Q: The target is a bacterial DUF433 domain-containing protein: MHQARQQIAPGIEAGPDLVSGTPVLQGTRIPIWAVVRALVDLGSIEEVARSYEVEPEQIKQALSYTADVLEDIRVGVLT

The starting binder is an antibody Fv: VH: EVQLQQSGPVLVKPGASVKISCKASGYTFTNDKMHWVRQSNGKSLEWIGRIFPLVDLASYKHNFKDKASLTVDKSSSTAYMELHSLTSEDSAVYYCARGLLDYWGQGTTLTVSS VL: QAVVTQESALTTSPGETVTLTCRSSTGAITTSNKVNWVQEKPDHLFTGLIAGISYRLPGVPARFSGSLIGDKAALTITGAQTEDEAIYFCALRVPYQWVFGGGTKLTVL

Predicted starting complex, target first:
Amino acid sequence: MHQARQQIAPGIEAGPDLVSGTPVLQGTRIPIWAVVRALVDLGSIEEVARSYEVEPEQIKQALSYTADVLEDIRVGVLT
Amino acid sequence: EVQLQQSGPVLVKPGASVKISCKASGYTFTNDKMHWVRQSNGKSLEWIGRIFPLVDLASYKHNFKDKASLTVDKSSSTAYMELHSLTSEDSAVYYCARGLLDYWGQGTTLTVSS
Amino acid sequence: QAVVTQESALTTSPGETVTLTCRSSTGAITTSNKVNWVQEKPDHLFTGLIAGISYRLPGVPARFSGSLIGDKAALTITGAQTEDEAIYFCALRVPYQWVFGGGTKLTVL
Repeated sequence: MHQARQQIAPGIEAGPDLVSGTPVLQGTRIPIWAVVRALVDLGSIEEVARSYEVEPEQIKQALSYTADVLEDIRVGVLT
Repeated sequence: EVQLQQSGPVLVKPGASVKISCKASGYTFTNDKMHWVRQSNGKSLEWIGRIFPLVDLASYKHNFKDKASLTVDKSSSTAYMELHSLTSEDSAVYYCARGLLDYWGQGTTLTVSS
Repeated sequence: QAVVTQESALTTSPGETVTLTCRSSTGAITTSNKVNWVQEKPDHLFTGLIAGISYRLPGVPARFSGSLIGDKAALTITGAQTEDEAIYFCALRVPYQWVFGGGTKLTVL
């Protein structure tokens, strides 16, 4: 039961009990930073999705969220 | 300099679909998301959705999920919004805007009339 | 759904300081929120001014500044000029979408 989980962006969840509050893929405990690292290591969205047994769309959502966070840093927004 | 050039005005009948284009220049198209916004009766703005060209990922405001379809053509640096099942309530000026809402297209007037 | 509220109209004079506000129906706007300000001039000419509450976008005159005042986001024009006569929208980022305010028509006389 994921009572502490809240969607913070499409396909992205967070909560104080989820990986020390780190954003994760919806319905998983896979942190977004791990998805980014896996893309570097494996080189394709399809291979990362296959490795984590998730849909490729979820990997795209993680990248979109990551771009949003970096943009937030650029404009001085604290999250 | 950043420019967003939209396709021209459209007059259609209820029930039709229309596709509006937004051609970007002056920046790397895949670096930024593209928002779509409409302004009805010269009044308030409604956010429709956005697309991230790098990964071809779109997201929508809830009430536009069945109304709008966002796509891109990376080779031409062009974003598209297709609007479906049009009614007179969809008559508005439609804009594309770059990710920080910093640069906007000139607007595309859509008139849906019987 | 969040409703974003702005003053419908304000009047100022050249050289004066004017502050426009942006309020959310869902609670106070804080440093963790994202609020952008956009200017609309005649013939549907939209230009971004402020992103992320206080970040002045490149090329925007220094007289424009964004801030928080109490529980609202604010756009301040320090030393208003006649060309600042325009409609100003704020946009609030909520988890899945952006919500625009109704716009403030600023008259500079």

Where do they meet?

A: Every structure and binding outcome here is computed, not measured. The heavy chain (HC) and light chain (LC) sit along a target helix bearing the acidic Asp68, Glu71 and Asp72. The LC also reaches Val75 to Leu78 and Gln7 to Pro10. Numbering is sequential along each chain, and residues without a chain label are the target's.

Q: One variant combines HC aspartate 32 to histidine, HC lysine 33 to tyrosine and LC lysine 34 to valine. The aspartate lies near like-charged Glu71, while the lysines form salt bridges with Asp68 and Asp72, respectively. How does that look for binding?

A: Poor; predicted binding deteriorates sharply. No reliable pose emerges. Losing two positive charges beside an acidic helix may outweigh any relief from repulsion.

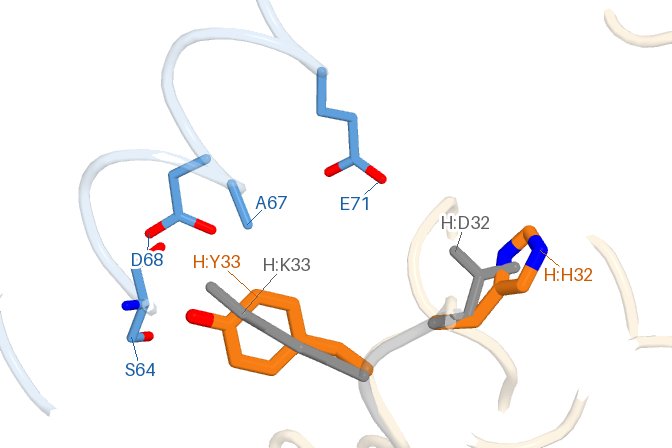
HC lysine 33 to tyrosine and HC aspartate 32 to histidine, overlaid on the parent pose near Asp68 and Glu71, with old side chains gray, new ones orange and target residues blue. Throughout, dashed lines are the polar contacts of just the one model drawn; some don't hold up in repeat predictions, and the text doesn't count them.

Q: Take HC lysine 33 to glutamine, HC glycine 99 to arginine and LC proline 95 to leucine. The lysine bonds to Ser64 and Asp68, the glycine grazes Glu71, and the proline grazes Ile8. Is this beneficial?

A: No, it is predicted to be detrimental. HC Arg99 pairs with Asp68 and Asp72, and LC Leu95 rests against Ile8, but HC Gln33 has only a hydrogen bond to Asp68. The new charge may not make up for the lysine.

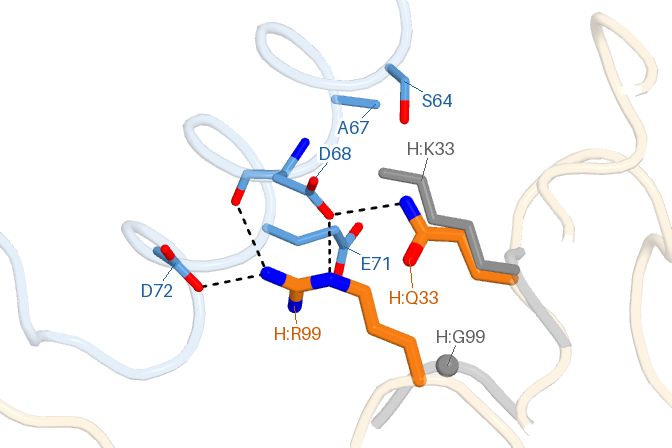
HC lysine 33 to glutamine and HC glycine 99 to arginine, near Ser64, Asp68 and Asp72.

Q: What happens with HC glycine 99 to asparagine, HC leucine 100 to phenylalanine and LC tyrosine 55 to leucine? Both HC residues border Glu71, and the tyrosine lies against Val75.

A: Predicted binding goes far down. HC Asn99 hydrogen-bonds to Glu71 and both other new residues touch Val75, but LC Ala51 loses Val75 and LC Thr31 loses its backbone bond to Leu78. The packing there may be disturbed, though no single replacement can be blamed.

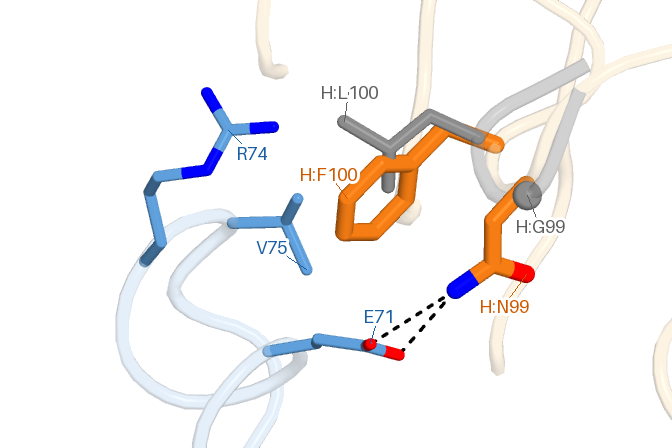
HC leucine 100 to phenylalanine and HC glycine 99 to asparagine, beside Glu71 and Val75.

Q: Gain, loss or no change from HC arginine 50 to glycine, LC glycine 52 to aspartate and LC tyrosine 96 to valine? The arginine pairs with Asp68, the glycine skims Val75 and Val77, and the tyrosine covers Gln7, Ala9 and Pro10.

A: A large predicted loss, with no convincing pose. Removing a salt bridge, shrinking an aromatic contact and putting charge beside valines could each contribute.

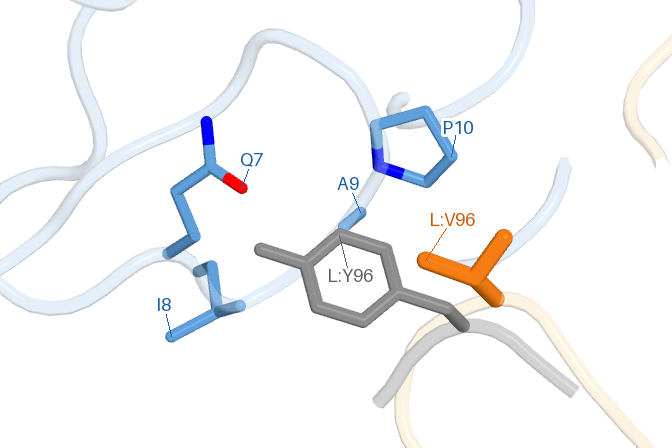
LC tyrosine 96 to valine, overlaid on the parent pose beside Gln7 to Pro10.

Q: Does LC tyrosine 55 to glutamine alone, replacing the ring on Val75, bind less or more avidly than the parent sequence?

A: Much less avidly, as modelled. The glutamine touches Leu78 instead, and the backbone bond from LC Thr31 disappears. A flexible polar side chain probably covers Val75 poorly.

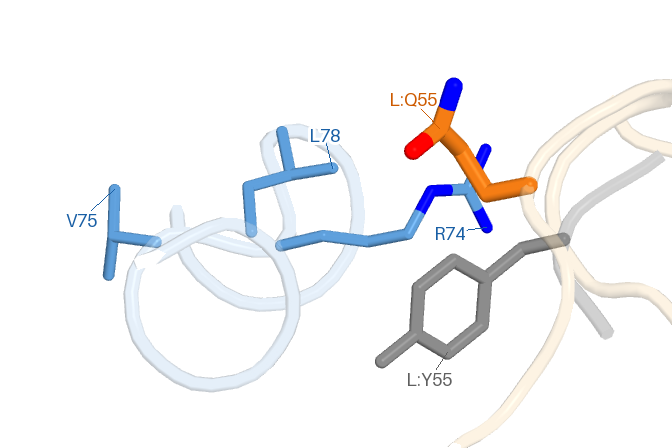
LC tyrosine 55 to glutamine, near Val75 and Leu78.

Q: How does LC tyrosine 55 to tryptophan look at that same Val75 contact?

A: Poor; computed binding deteriorates greatly, and the pose is uncertain. Being aromatic is apparently not enough, and the larger ring may not fit.

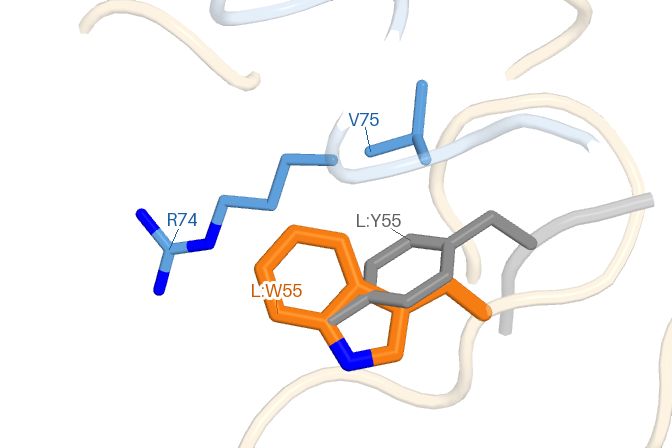
LC tyrosine 55 to tryptophan, beside Arg74 and Val75.

Q: Consider HC glycine 99 to arginine, LC serine 32 to glycine and LC tyrosine 96 to leucine. The glycine brushes Glu71, the serine brushes Val77 and Leu78, and the tyrosine hydrogen-bonds to Gln7. Do these help engagement?

A: No, they are expected to hurt it. HC Arg99 pairs with Asp68, Glu71 and Asp72, but LC Gly32 has no stable contact, and LC Leu96 keeps the packing without the hydrogen bond. Extra salt bridges seemingly cannot offset the LC losses.

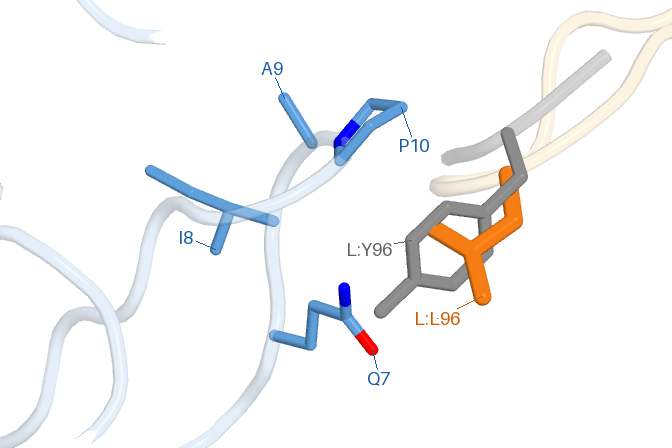
LC tyrosine 96 to leucine, beside Gln7 to Pro10.

Q: What happens with HC lysine 33 to methionine, LC asparagine 33 to histidine and LC lysine 34 to isoleucine? The lysines pair with Asp68 and Asp72, and the asparagine just reaches Val77.

A: Predicted binding falls steeply, leaving no dependable pose. Methionine approximates lysine's shape, but neither it nor isoleucine can pair with an acid, which may explain the fall.

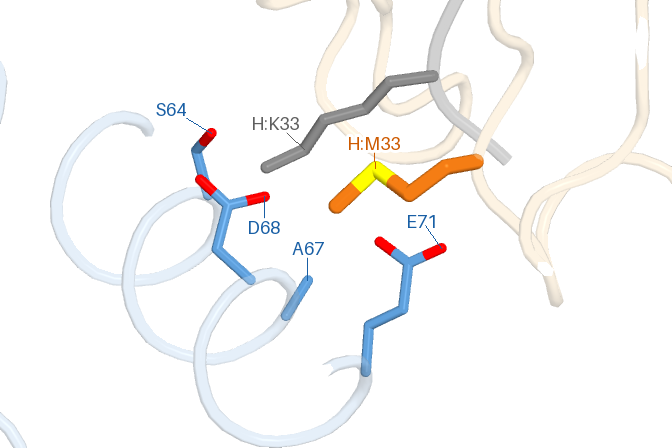
HC lysine 33 to methionine, near Ser64 and Asp68.

Q: Gain, loss or no change from HC leucine 100 to tyrosine, LC threonine 31 to proline and LC asparagine 33 to alanine? The leucine leans on Glu71, the threonine shares a backbone hydrogen bond with Leu78, and the asparagine grazes Val77.

A: A large computed loss, without a settled pose. Proline may distort the LC loop, or tyrosine may crowd the helix.

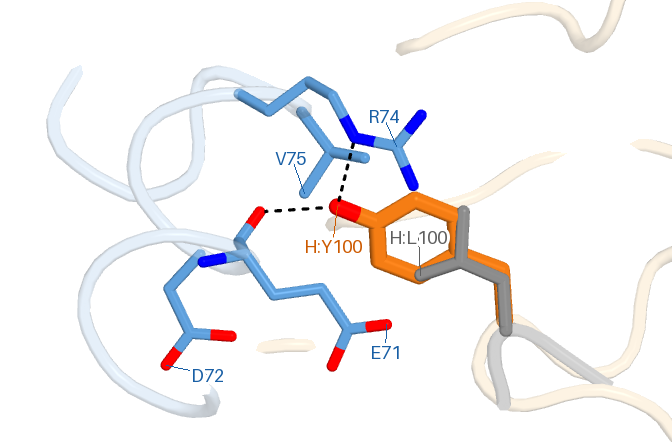
HC leucine 100 to tyrosine, near Glu71 and Val75.

Q: Another variant has HC phenylalanine 52 to tryptophan, LC tyrosine 55 to leucine and LC proline 95 to leucine. The phenylalanine lies on Ser64 and Ala67, the tyrosine on Val75, and the proline scarcely meets Ile8. Does it bind less or more avidly?

A: More avidly, by prediction, so it becomes the parent sequence. HC Trp52 extends to Leu63, LC Leu95 settles against Ile8, LC Leu55 keeps Val75, and LC Tyr96 gains Tyr65 and Asp68. Broader nonpolar packing plausibly outweighs losing the LC Thr31 backbone bond and LC Lys34's salt bridge and Val77 contact.

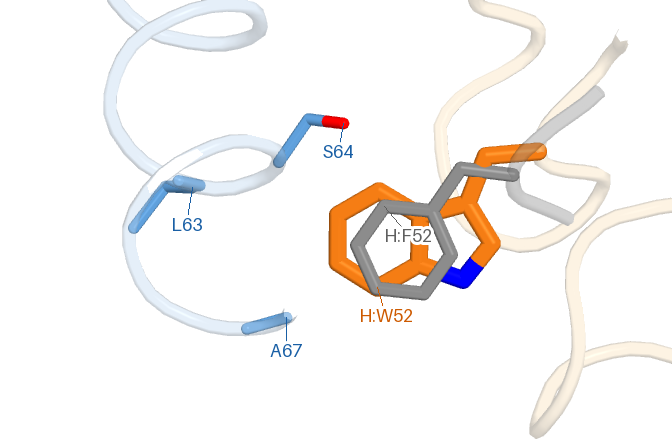
HC phenylalanine 52 to tryptophan, beside Leu63, Ser64 and Ala67.

Q: How does LC leucine 55 to tyrosine look, restoring the original residue against Val75?

A: Promising: predicted binding improves, and this becomes the parent sequence. The tyrosine also touches Val75, perhaps covering it better, and LC Lys34 regains Val77. The preceding gain therefore seems to come from one or both of the other two replacements.

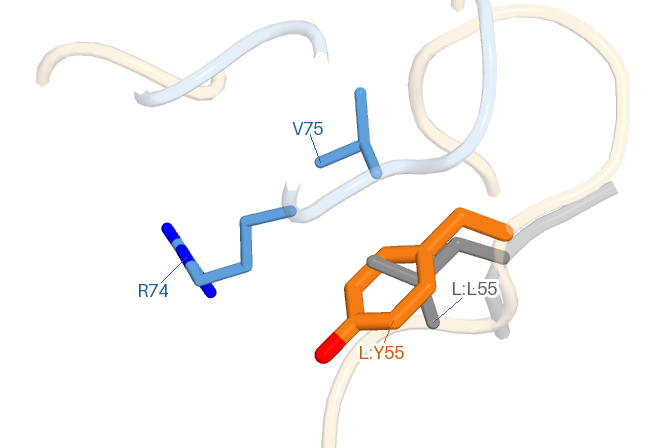
LC leucine 55 to tyrosine, beside Arg74 and Val75.

Q: Is HC valine 55 to alanine beneficial? The valine rests against Lys60 and hydrogen-bonds to it through the backbone.

A: No, it is predicted to be highly detrimental. Alanine keeps both interactions, so the contacts do not explain the drop.

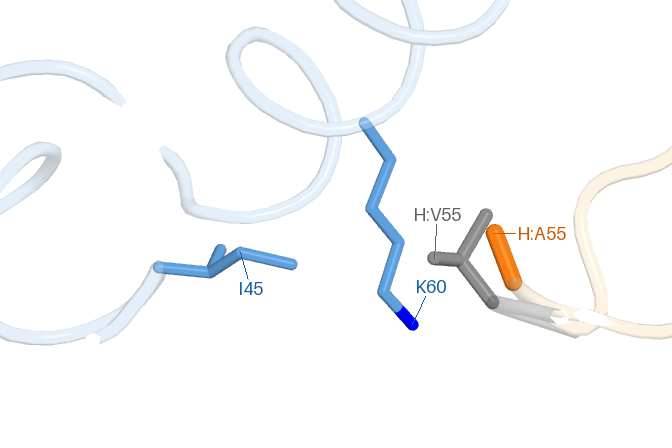
HC valine 55 to alanine, near Ile45 and Lys60.

Q: What happens with HC lysine 33 to glycine, LC tyrosine 55 to asparagine and LC arginine 93 to lysine? The lysine holds Ser64 and Asp68, the tyrosine covers Val75, and the arginine now pairs with Asp72.

A: Modelled binding drops heavily. LC Lys93 keeps the salt bridge and LC Asn55 touches Val75, Leu78 and Thr79, but HC Gly33 makes no lasting contact. The pose shifts, giving up contacts with Lys60 and Leu63, possibly because HC Lys33 no longer anchors it.

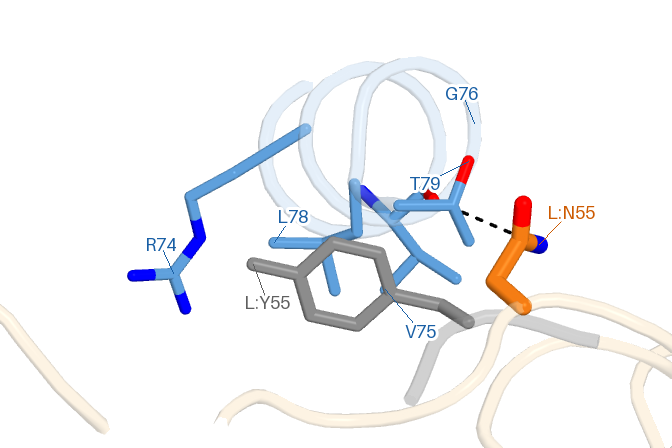
LC tyrosine 55 to asparagine, near Val75, Leu78 and Thr79.

Q: Gain, loss or no change from HC leucine 57 to aspartate, LC glycine 52 to glutamine and LC tyrosine 96 to threonine? The leucine meets Lys60 and Gln61, the glycine skims Val75 and Val77, and the tyrosine spans Ala9, Tyr65 and Asp68.

A: A large predicted loss, and no clear placement. Two substantial packing groups become small and polar, which probably costs buried surface.

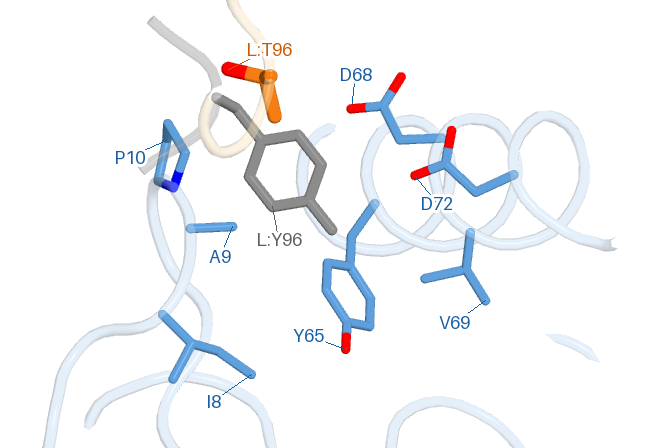
LC tyrosine 96 to threonine, near Ala9, Tyr65 and Asp68.

Q: Take HC tryptophan 52 to asparagine, LC lysine 34 to tyrosine and LC leucine 95 to serine. The tryptophan covers Leu63, Ser64 and Ala67, the lysine touches Asp72 and Val77, and the leucine meets Ile8. Is binding less or more avid?

A: It is predicted to be far less avid, with no trustworthy pose. Asparagine and serine presumably suit those nonpolar patches badly, and a positive charge goes too.

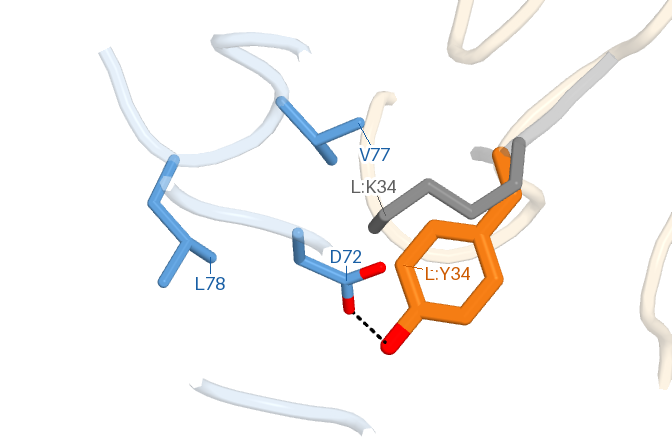
LC lysine 34 to tyrosine, beside Asp72 and Val77.

Q: How do HC valine 55 to alanine, HC leucine 100 to glutamate and LC tyrosine 55 to proline look? The valine contacts Lys60, the leucine Glu71 and Val75, and the tyrosine Val75.

A: Poor; computed binding deteriorates severely, and the pose is unresolved. The alanine is already unfavorable alone, and the glutamate probably repels Glu71.

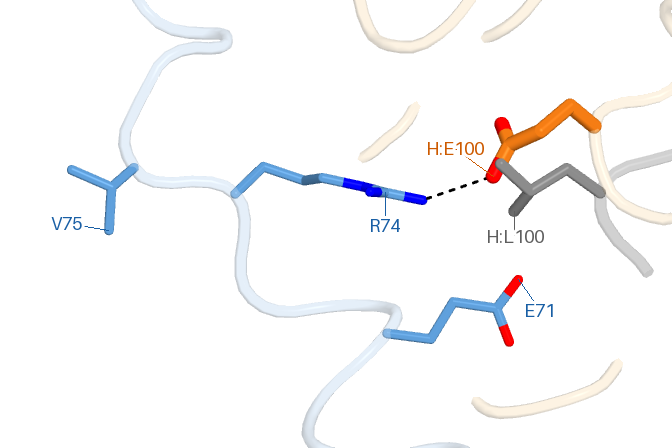
HC leucine 100 to glutamate, near Glu71 and Val75.

Q: Can LC tyrosine 96 to leucine alone be regarded as beneficial? The ring lies against Ala9, Tyr65 and Asp68.

A: No, it is strongly detrimental in the prediction. Leucine touches Ala9, Pro10 and Asp68 but misses Tyr65, suggesting that tyrosine's reach and flat ring matter here.

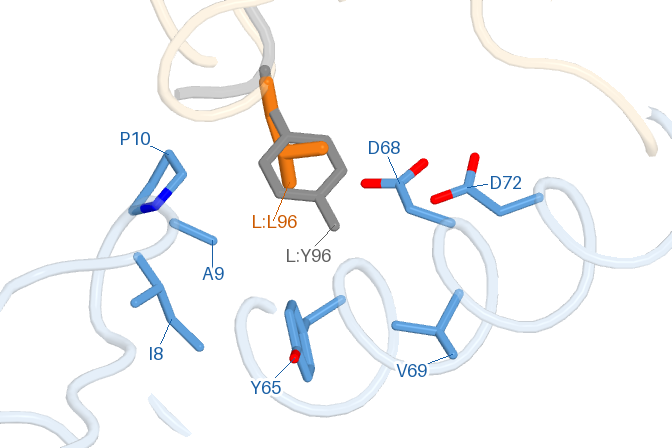
LC tyrosine 96 to leucine, near Ala9, Pro10, Tyr65 and Asp68.

Q: What happens with HC leucine 100 to proline, LC lysine 34 to leucine and LC arginine 93 to aspartate? The leucine sits on Glu71 and Val75, the lysine on Asp72 and Val77, and the arginine pairs with Asp72.

A: Predicted binding goes far down, with no credible pose. Exchanging two positive charges for a negative one near Asp72 likely turns attraction into repulsion.

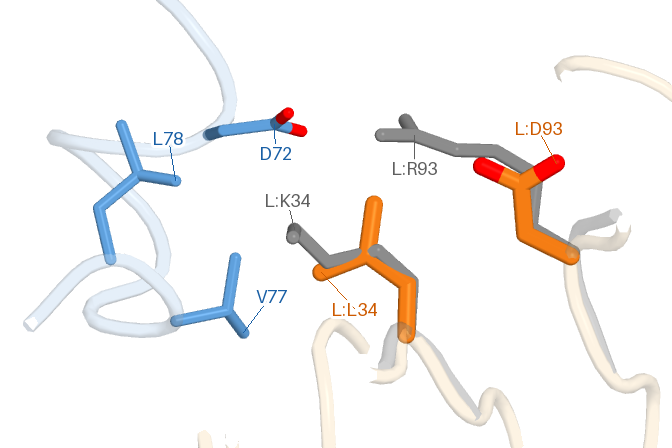
LC lysine 34 to leucine and LC arginine 93 to aspartate, overlaid on the parent pose near Asp72 and Val77.

Q: Which design comes out best overall?

A: The best predicted binder differs from the start by HC phenylalanine 52 to tryptophan and LC proline 95 to leucine, and its interface is modelled with confidence: VH: EVQLQQSGPVLVKPGASVKISCKASGYTFTNDKMHWVRQSNGKSLEWIGRIWPLVDLASYKHNFKDKASLTVDKSSSTAYMELHSLTSEDSAVYYCARGLLDYWGQGTTLTVSS VL: QAVVTQESALTTSPGETVTLTCRSSTGAITTSNKVNWVQEKPDHLFTGLIAGISYRLPGVPARFSGSLIGDKAALTITGAQTEDEAIYFCALRVLYQWVFGGGTKLTVL

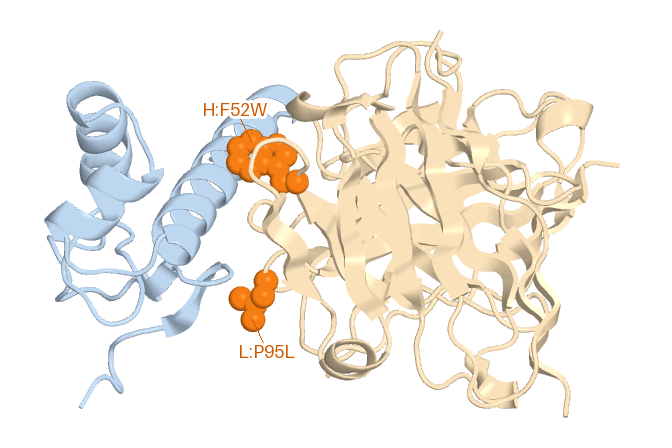
The whole final complex, with the target pale blue, the binder pale orange and side chains that differ from the start as orange spheres.

Q: What does this target want from a binder?

A: The predictions favor positive side chains facing the acidic helix: HC Lys33 and HC Arg50 at Asp68, with LC Arg93 and LC Lys34 at Asp72. Around them, they favor well-fitted aromatic and nonpolar packing: HC Trp52 over Leu63 and Ala67, LC Leu95 on Ile8, HC Leu57 along Lys60 and Gln61, and HC Leu100 on Glu71 and Val75.

Single replacements give the clearest evidence, supporting HC Val55 at Lys60, LC Tyr55 at Val75 and LC Tyr96 between Ala9 and Tyr65. The other preferences are inferred from combinations. The predictions disfavor stripping out the positive charges, placing acids near the acidic helix and shrinking the packing residues. Nor do they reward bulk or charge everywhere: tryptophan at LC position 55 fares much worse, and both variants containing HC Arg99 lose ground despite added salt bridges.